The surface this binder covered on ribonuclease H1 from Trichinella ran along a helix rich in hydrophobic side chains, with arginines among them, and continued onto neighboring loops and strands bordered by acidic residues. The binder was a 94-residue helical minibinder.

The target sequence: MRISQFKDLRFAIIIRFMMSPFYAVRKGRNCGIFPTWEECKMQVNGYSGAEYKKFSTEQEAREFTNSVSQNERVHINNFAPCIPERKRLTTPAEQPTSTKNMRWSSSSEKNSFAVCYTDGACVNNGKLGARAGIGVYWGENDPRNISEPLKGLQTNNRAEIEACSRAIEQAKRDGITHLEIRTDSKYVLKCVTEWMPKWRKNNWIKPDGEMVKNLEDLMYLDKLANSISVKWTYVVAHNGTEGNEKADMLAKSGLQK

The starting binder: DDDDEEEEEEANQKFISILFNTKEYQLFQRLYNQFRMKLSEAQQQGQGDDDQEEEAEILQLMMTIILINFQPFLDDMMEKFFTAQKKKKKKKKQ

Co-folded model of the target and the binder:
């Protein structure tokens, strides 16, 4: 099989290589930021009370490592000794403050989800001269509503993905932690509910060895969707659902801009 | 048809596991991420500083060189592995 026939697998491996996470150890044998899981594992595997977390950016990893977890300020001039105890960590625990995480999770789960509708539109999809637009509808006359042309390759599926990514970006800026995205895109819904969990386990490679289409867009959407609690809801297109019709109009208006 | 897709997925996952356990992959990944970490540090501390801007350019060049050298290594491993998989699949069908 020629290298060009494995283009999708090759591309996925290169993207994973370039975008591998950083590992922050706040409490372990040696504290700091480590470029690989193997180095982080040496600091936390078998260490009682280890605190570590992976991050996509070095700055987030640094902020975690520098945050006060517990007794780091007990002796101002003391280094924070990592007290070794025998402990097996088979999976990383995301618990900088486990009691606070539990309380925070309970508080978050009591709140209702903010709701928005997303849609993509594309004329001449798959043809020369294709034009696409994105629509995000939060409510009548909401200043967060989006109606814009799609940038980059002009396809309907890219528009659907981008609309969702923009909605999550807006939610994050507004401090929304629980977002329901309502979309008529079966493609996006299959990606986020069925295919992306498998692709993450398979390093973003389809079962047939082909590259996941729209890989860059989907990896970005996945990163965003994991940064807050996102609920995905299917709405039937052209079924009188006012919010979906408004998002459709915004997307169609956007592609003309 | 579904069995073929499942077999191909297993082969891809096996290749990835083999790749990640090579000394060469681990060295490429370590170096690339070490320069990524240094670049992030330089960009935070030295915005507008000539020495920090020069350091950032050098770090970006190093990351590019690592990526350029990683690709032929990956391509060679992929060719060898999937050629062997074709031979194994041919024997299985006989």
């Amino acid at each position: 099989m020629r290298i060009s026939q494995f283009k999708d697998l090759r591309f996925a491996i290169i993207i994973r290589f370039m975008m591998s996470p950083f590992y922050a150890v706040r409490k372990g044998r040696n504290c700091g930021i480590f470029p690989t899981w193997e180095e982080c594992k040496m600091q936390v595997n078998g260490y009682s009370g280890a605190e570590y977390k992976k991050f996509s950016t070095e700055q987030e990893a640094r902020e975690f490592t520098n945050s006060v977890s517990q007794n780091e300020r007990v002796h101002i001039n003391n280094f924070a000794p990592c007290i070794p105890e025998r402990k097996r960590l088979t999976t990383p625990a995301e618990q900088p403050t486990s009691t606070k995480n539990m309380r925070w999770s309970s508080s978050s789960e009591k709140n209702s989800f903010a709701v928005c509708y997303t849609d993509g539109a594309c004329v001449n999809n798959g043809k020369l001269g294709a034009r696409a637009g994105i629509g995000v509808y939060w409510g009548e006359n909401d200043p967060r509503n989006i109606s814009e042309p799609l940038k980059g390759l002009q396809t309907n599926n890219r528009a659907e993905i981008e609309a969702c990514s923009r909605a999550i970006e807006q939610a994050k800026r507004d401090g929304i932690t629980h977002l329901e995205i309502r979309t008529d895109s079966k493609y996006v819904l299959k990606c986020v509910t069925e295919w992306m969990p498998k692709w993450r386990k398979n390093n973003w490679i389809k079962p047939d060895g082909e590259m996941v289409k729209n890989l860059e867009d989907l990896m970005y959407l996945d990163k965003l969707a994991n940064s807050i609690s996102v609920k995905w809801t299917y709405v039937v297109a052209h079924n009188g659902t006012e919010g979906n019709e408004k998002a459709d109009m915004l997307a169609k208006s956007g592609l003309q801009k | 048809d579904d069995d073929d897709e499942e077999e191909e997925e297993e082969a891809n996952q096996k290749f990835i596991s083999i790749l990640f356990n090579t000394k060469e992959y681990q060295l490429f990944q370590r170096l690339y991420n070490q320069f990524r970490m240094k670049l992030s540090e330089a960009q935070q501390q030295g915005q507008g500083d000539d020495d920090q801007e020069e350091e950032a350019e050098i770090l970006q060049l190093m990351m590019t060189i690592i990526l350029i050298n990683f690709q032929p290594f990956l391509d060679d491993m992929m060719e060898k592995f999937f050629t062997a998989q074709k031979k194994k699949k041919k024997k299985k069908k006989q």

All structures and binding effects described here were computed, not measured. At the start, the binder's first and third helices lay against the target's F6, L9 and I13, while its second and third met the target's F17 and M18. Each variant was built on the best design so far, the baseline, and compared with it.

The first variant changed E to D at position 8, and its predicted binding was on par with the baseline. The pose shifted, but neither acid made a steady contact with the target from this spot on the first helix. The starting design stayed the baseline.

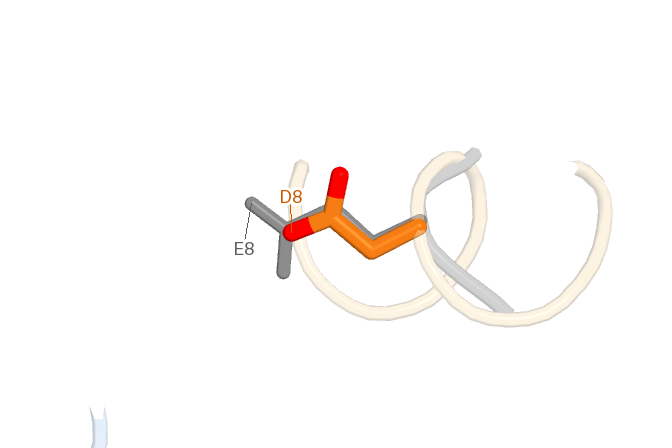
E to D at position 8, with no target residue close enough to draw; close-ups show old side chains in gray, new ones in orange and target residues in blue. Only one of the repeated predictions is pictured each time, with dashes for its possible hydrogen bonds; the text counts only contacts that most of the models share.

With N to Q at position 33 and Q to R at position 44, both on the second helix, the binder was predicted to bind better. N33 had hydrogen-bonded to the target's S20 and the backbone of P35. In a shifted pose, the longer Q33 bonded to the backbone of the target's S20, P21 and P35 and packed against F22. Q44 had only grazed the target's R62, whereas R44 formed a salt bridge with its E58 and a hydrogen bond with Q59, though it sat near the like charge of R62. Either mutation could have helped, and both were carried forward.

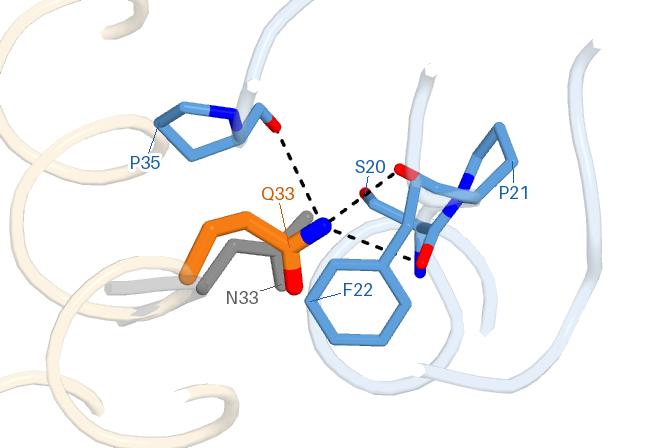
N to Q at position 33, beside the target's S20, P21, F22 and P35.

After R to S at position 36, L to E at position 67 and N to R at position 69, predicted affinity fell sharply. The variant had no reliable pose and was dropped. R36 had lain against the target's F22 and bonded to the backbone of S20, a long reach for serine. L67 had covered the target's F17 and M18, where a charge would probably be costly to bury. N69 had held no steady contact, making the other two mutations the likelier causes.

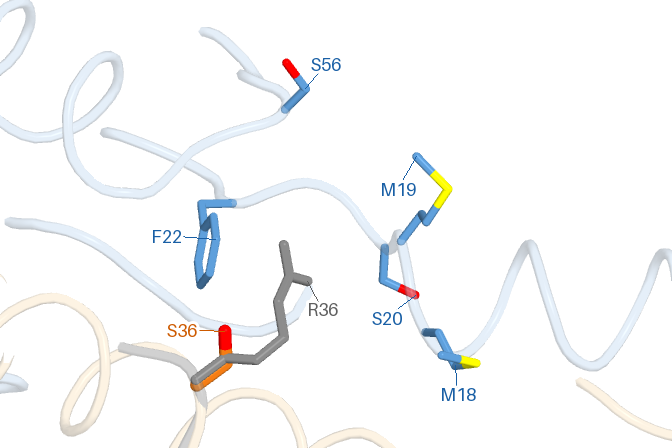
R to S at position 36, with the target's M18, M19, S20, F22 and S56.

Together, F to E at position 20, Y to F at position 32 and Q to H at position 43 strengthened the modelled interaction. E20 still packed against the target's R16 and added a salt bridge that phenylalanine could not make. F32, lacking tyrosine's hydroxyl, stayed on the target's F17 and M18 and also reached M211. H43 met the target's D208, where Q43 had made no lasting contact. The pose moved too, bringing the binder's R36 to the backbone of the target's G209, so the credit could not be divided. This became the baseline.

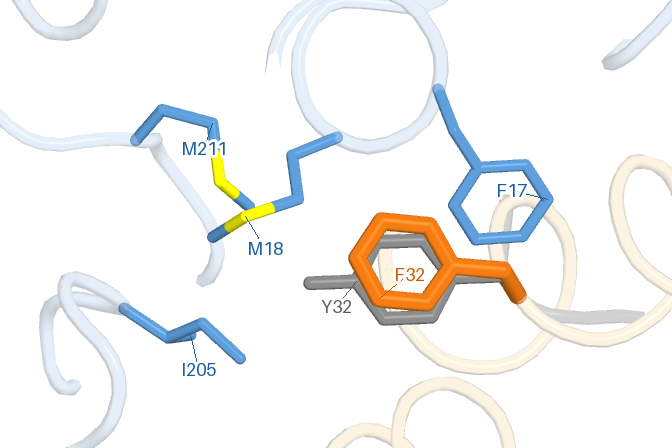
Y to F at position 32, among the target's F17, M18, I205 and M211.

Next came E to Q at position 20, Q to L at position 29 and A to Y at position 56, with little apparent effect on predicted affinity. Q20 lost the salt bridge to the target's R16. L29 gave up a hydrogen bond to the target's S20 but added packing on F17, and Y56 found no steady partner where alanine had brushed the target's P207. The effects may have cancelled or simply been small. The baseline stood.

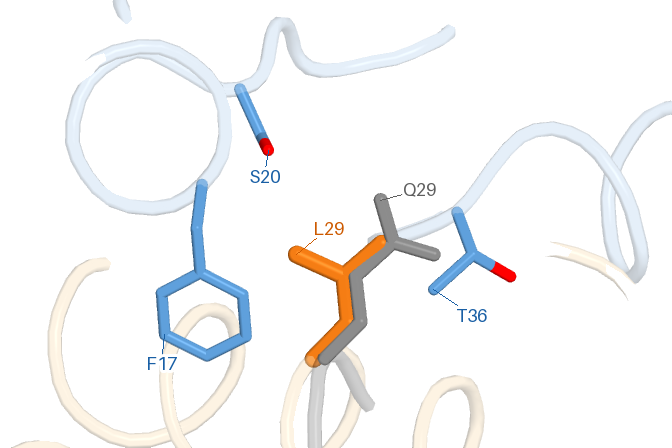
Q to L at position 29, near the target's F17, S20 and T36.

A variant combining Q to L at position 29, R to S at position 30 and T to S at position 64 was predicted to outperform the baseline. L29 again lay on the target's F17 and T36. S30 hydrogen-bonded to the target's E39, which arginine had packed against. On the third helix, S64 bonded to the target's N203, which threonine had hardly reached. The small hydroxyl side chains may have fitted these polar edges better, though no mutation was tested alone. All three were kept.

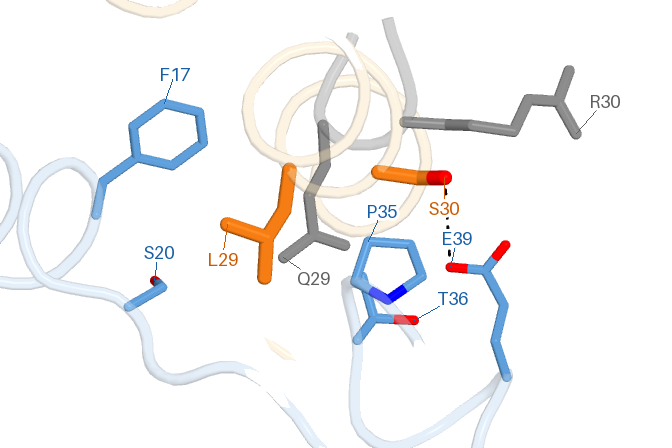
Q to L at position 29 and R to S at position 30, with the target's F17, S20, P35, T36 and E39.

Changing M to I at position 63 gave better predicted binding than the baseline. Methionine had packed on the target's I205, and isoleucine touched N203 as well. The binder's F32 and R36 also reached I205, and R36 traded its bonds to the backbone of the target's S20 and S56 for a salt bridge with E210. The stiffer, branched side chain plausibly seated the binder more snugly against this loop. Here the gain belonged to a single mutation, which joined the baseline.

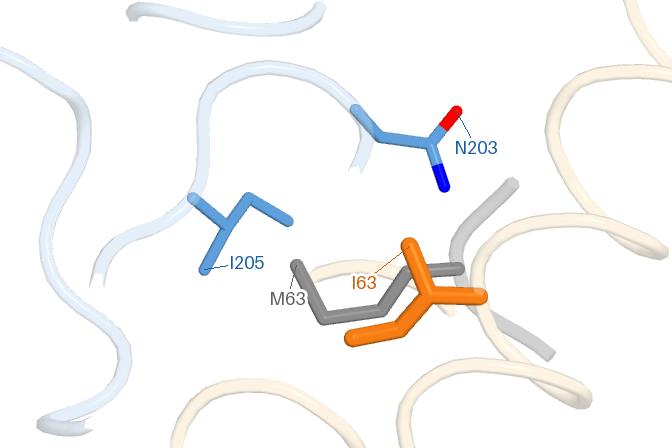
M to I at position 63, against the target's N203 and I205.

As a result of I to V at position 16, R to Y at position 36 and Q to L at position 71, computed affinity dropped steeply. V16 kept the target's I13 but lost L9 and R16. Y36 only skimmed the surface, giving up arginine's packing on the target's F22, I205 and M211, its bond to G209 and its salt bridge with E210. L71 stayed on the target's I14 but could not hydrogen-bond to R10. The pose shifted, and although the losses at position 36 looked broadest, any of these could have contributed. None was kept.

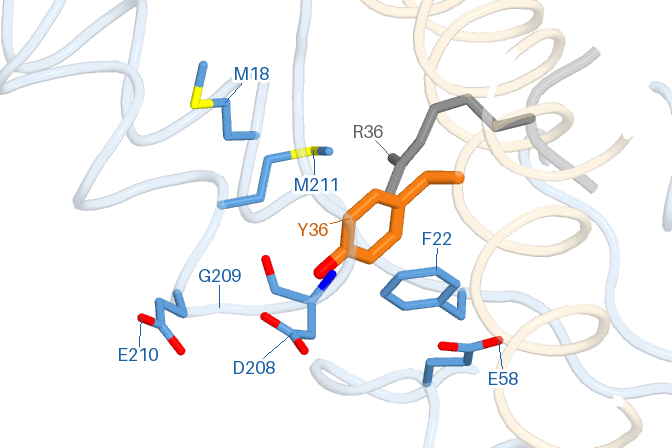
R to Y at position 36, with the target's M18, F22, E58 and D208 to M211.

The combination of E to Y at position 8, Q to E at position 60 and F to V at position 70 greatly weakened the predicted interaction. In an altered pose, Y8 packed on the target's Q5, which glutamate had just grazed, and bonded to the target's D8. But E60 lost glutamine's contact with the target's N202, and V70 no longer reached F17. Removing an aromatic ring from that hydrophobic patch was a plausible cause, though not an isolated one. The baseline was unchanged.

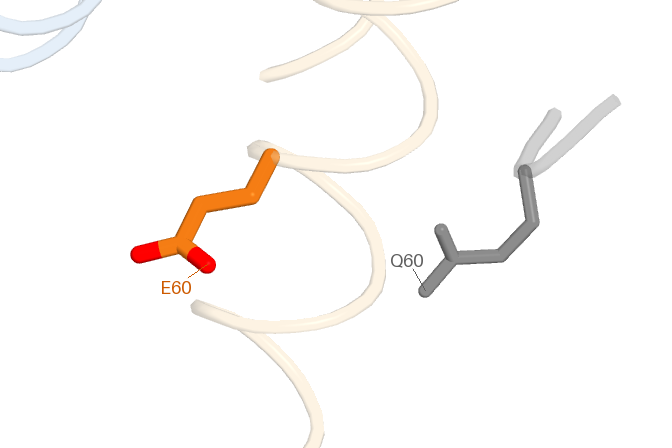
Q to E at position 60, with no target residue close enough to draw.

For E to A at position 20, the prediction suggested no real change in affinity. The salt bridge with the target's R16 disappeared, as did the one between the binder's R36 and the target's E210, while the binder's Q60 gained hydrogen bonds to the target's N202 and N203. Either those compensated or the ion pairs were worth little. E20 stayed.

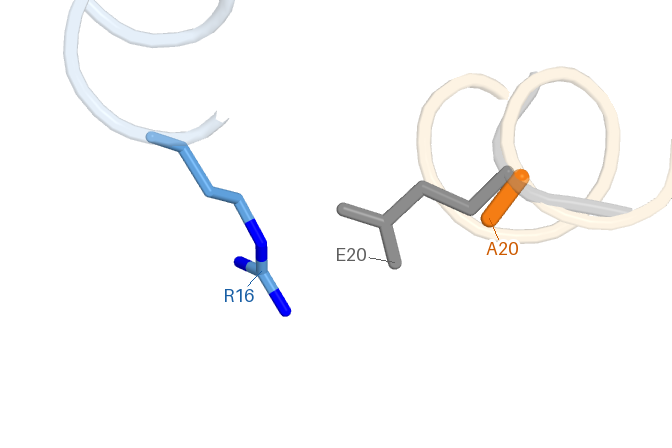
E to A at position 20, opposite the target's R16.

The variant with F to D at position 32 was predicted to perform far worse than the baseline. Phenylalanine had nestled among the target's F17, M18 and I205, and with aspartate no dependable pose emerged. A short, charged side chain would leave that greasy surface unfilled and be expensive to strip of water. Since tyrosine had also been accommodated, the site appeared to favor a large ring. F32 was retained.

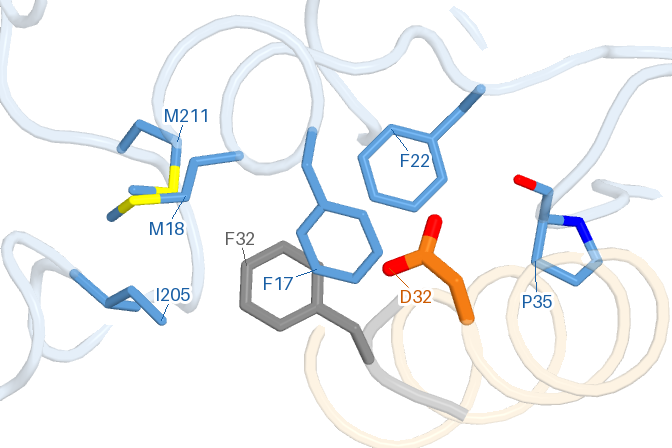
F to D at position 32, with the target's F17, M18, F22, P35, I205 and M211.

With Q to K at position 71 and M to L at position 78, the binder was expected to bind about as well as the baseline. K71 kept the packing on the target's I14 but lost the hydrogen bond to R10. L78 held the target's L9 and R10 and let go of F6. Those lost contacts seemed dispensable, hinting that the earlier leucine at position 71 was not its variant's main problem. Neither mutation was adopted.

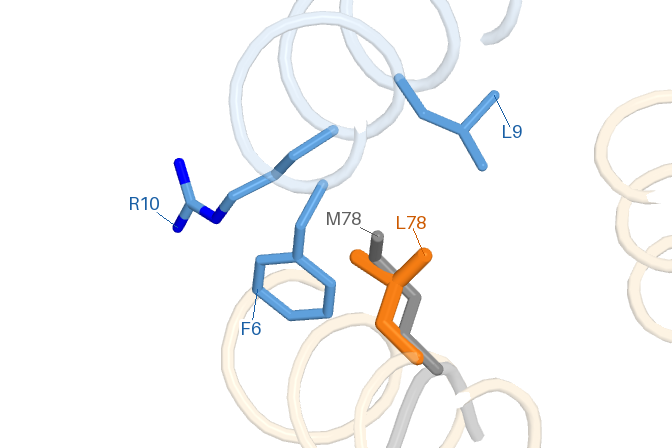
M to L at position 78, beside the target's F6, L9 and R10.

Following E to V at position 20, Q to E at position 33 and S to L at position 64, predicted affinity decreased greatly. No trustworthy pose was found. Position 20 had already tolerated losing its salt bridge, so suspicion fell on the others. Glutamate cannot donate hydrogen bonds as Q33 could to the backbone of the target's S20 and P21, and leucine is bulkier than S64 and cannot bond to the target's N203. The variant was discarded.

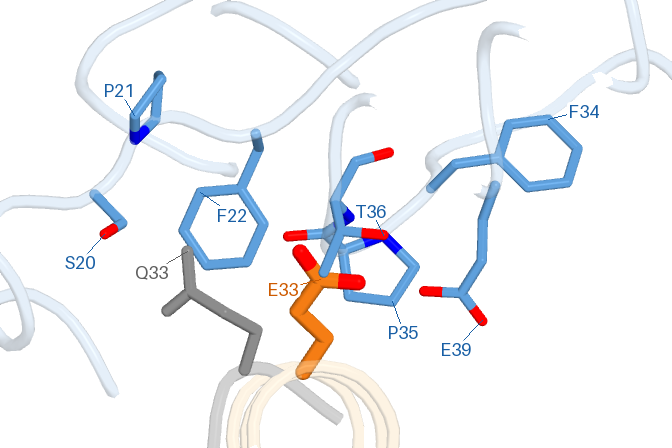
Q to E at position 33, with the target's S20 to F22, F34 to T36 and E39.

Another set, L to S at position 19, M to L at position 37 and L to A at position 74, severely weakened the modelled interaction. It too gave no reliable pose and was set aside. L19 and L74 had both packed on the target's I13, so shrinking them probably uncovered it. M37 had stretched across the target's F22, I33 and E58, a fit that branched leucine might not reproduce. Their separate effects remained unknown.

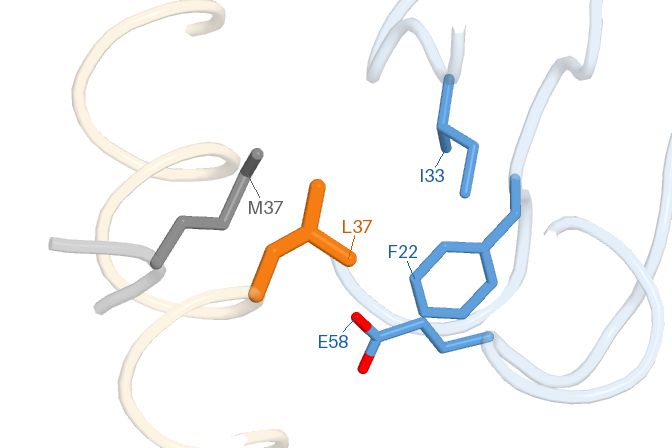
M to L at position 37, near the target's F22, I33 and E58.

The mutation Y to F at position 25 looked neutral for predicted affinity. Both rings packed on the target's F17, suggesting that the hydroxyl added little. The baseline kept its tyrosine.

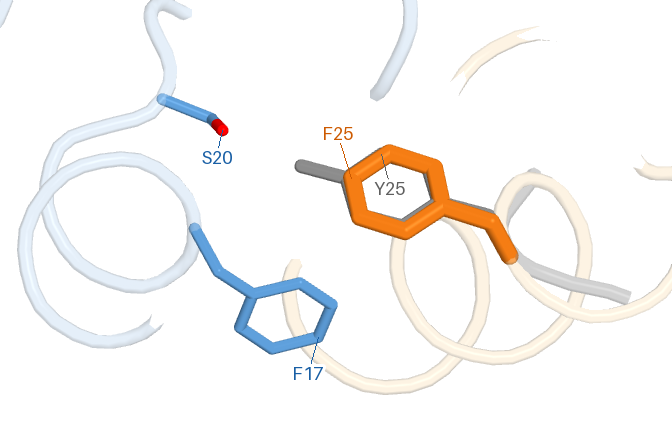
Y to F at position 25, with the target's F17 and S20.

A variant with E to D at position 5 matched the baseline in predicted binding. Glutamate had made no steady contact, and aspartate merely brushed the target's M1. The binder's I63 lost touch with the target's N203 at no evident cost. The mutation was not kept.

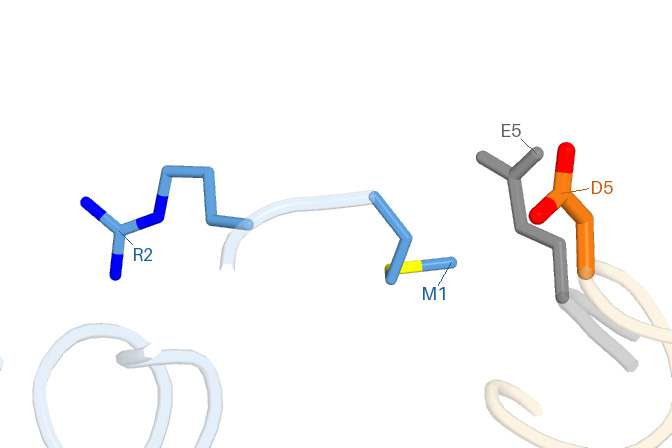
E to D at position 5, near the target's M1 and R2.

The best design overall was the one completed by M to I at position 63. It carried E20, L29, S30, F32, Q33, H43, R44, I63 and S64, had a confidently modelled interface, and was predicted to bind far better than the start.

Its sequence: DDDDEEEEEEANQKFISILENTKEYQLFLSLFQQFRMKLSEAHRQGQGDDDQEEEAEILQLMISIILINFQPFLDDMMEKFFTAQKKKKKKKKQ

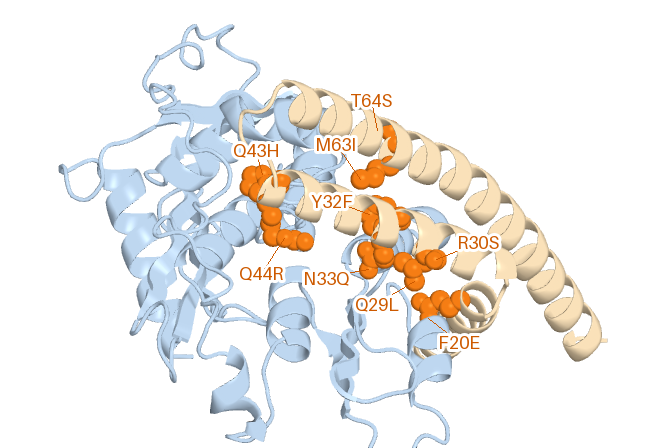
The final complex, with the target in pale blue, the binder in pale orange and side chains that differ from the start as orange spheres.

For this target, the predictions favored generous hydrophobic cover of the exposed helix. The binder's Y25, F28, L29, F32, L67 and F70 surrounded the target's F17, while its F15, I16, L19 and L74 covered I13, and its M78 and F82 covered F6 and L9. The firmest evidence was for an aromatic ring at binder position 32 and isoleucine at 63, both against the target's I205.

Evidence from combined mutations also favored, on the binder, a hydrogen-bond donor such as glutamine at 33, arginine at 36, methionine at 37 and small hydroxyl side chains at 30 and 64. Binder positions 5, 8, 20, 25, 71 and 78 tolerated at least some substitution. The changes to avoid, by these predictions, were acids in the hydrophobic center or at position 33, replacement of R36, and shrinking the side chains that covered the target's I13 and F17.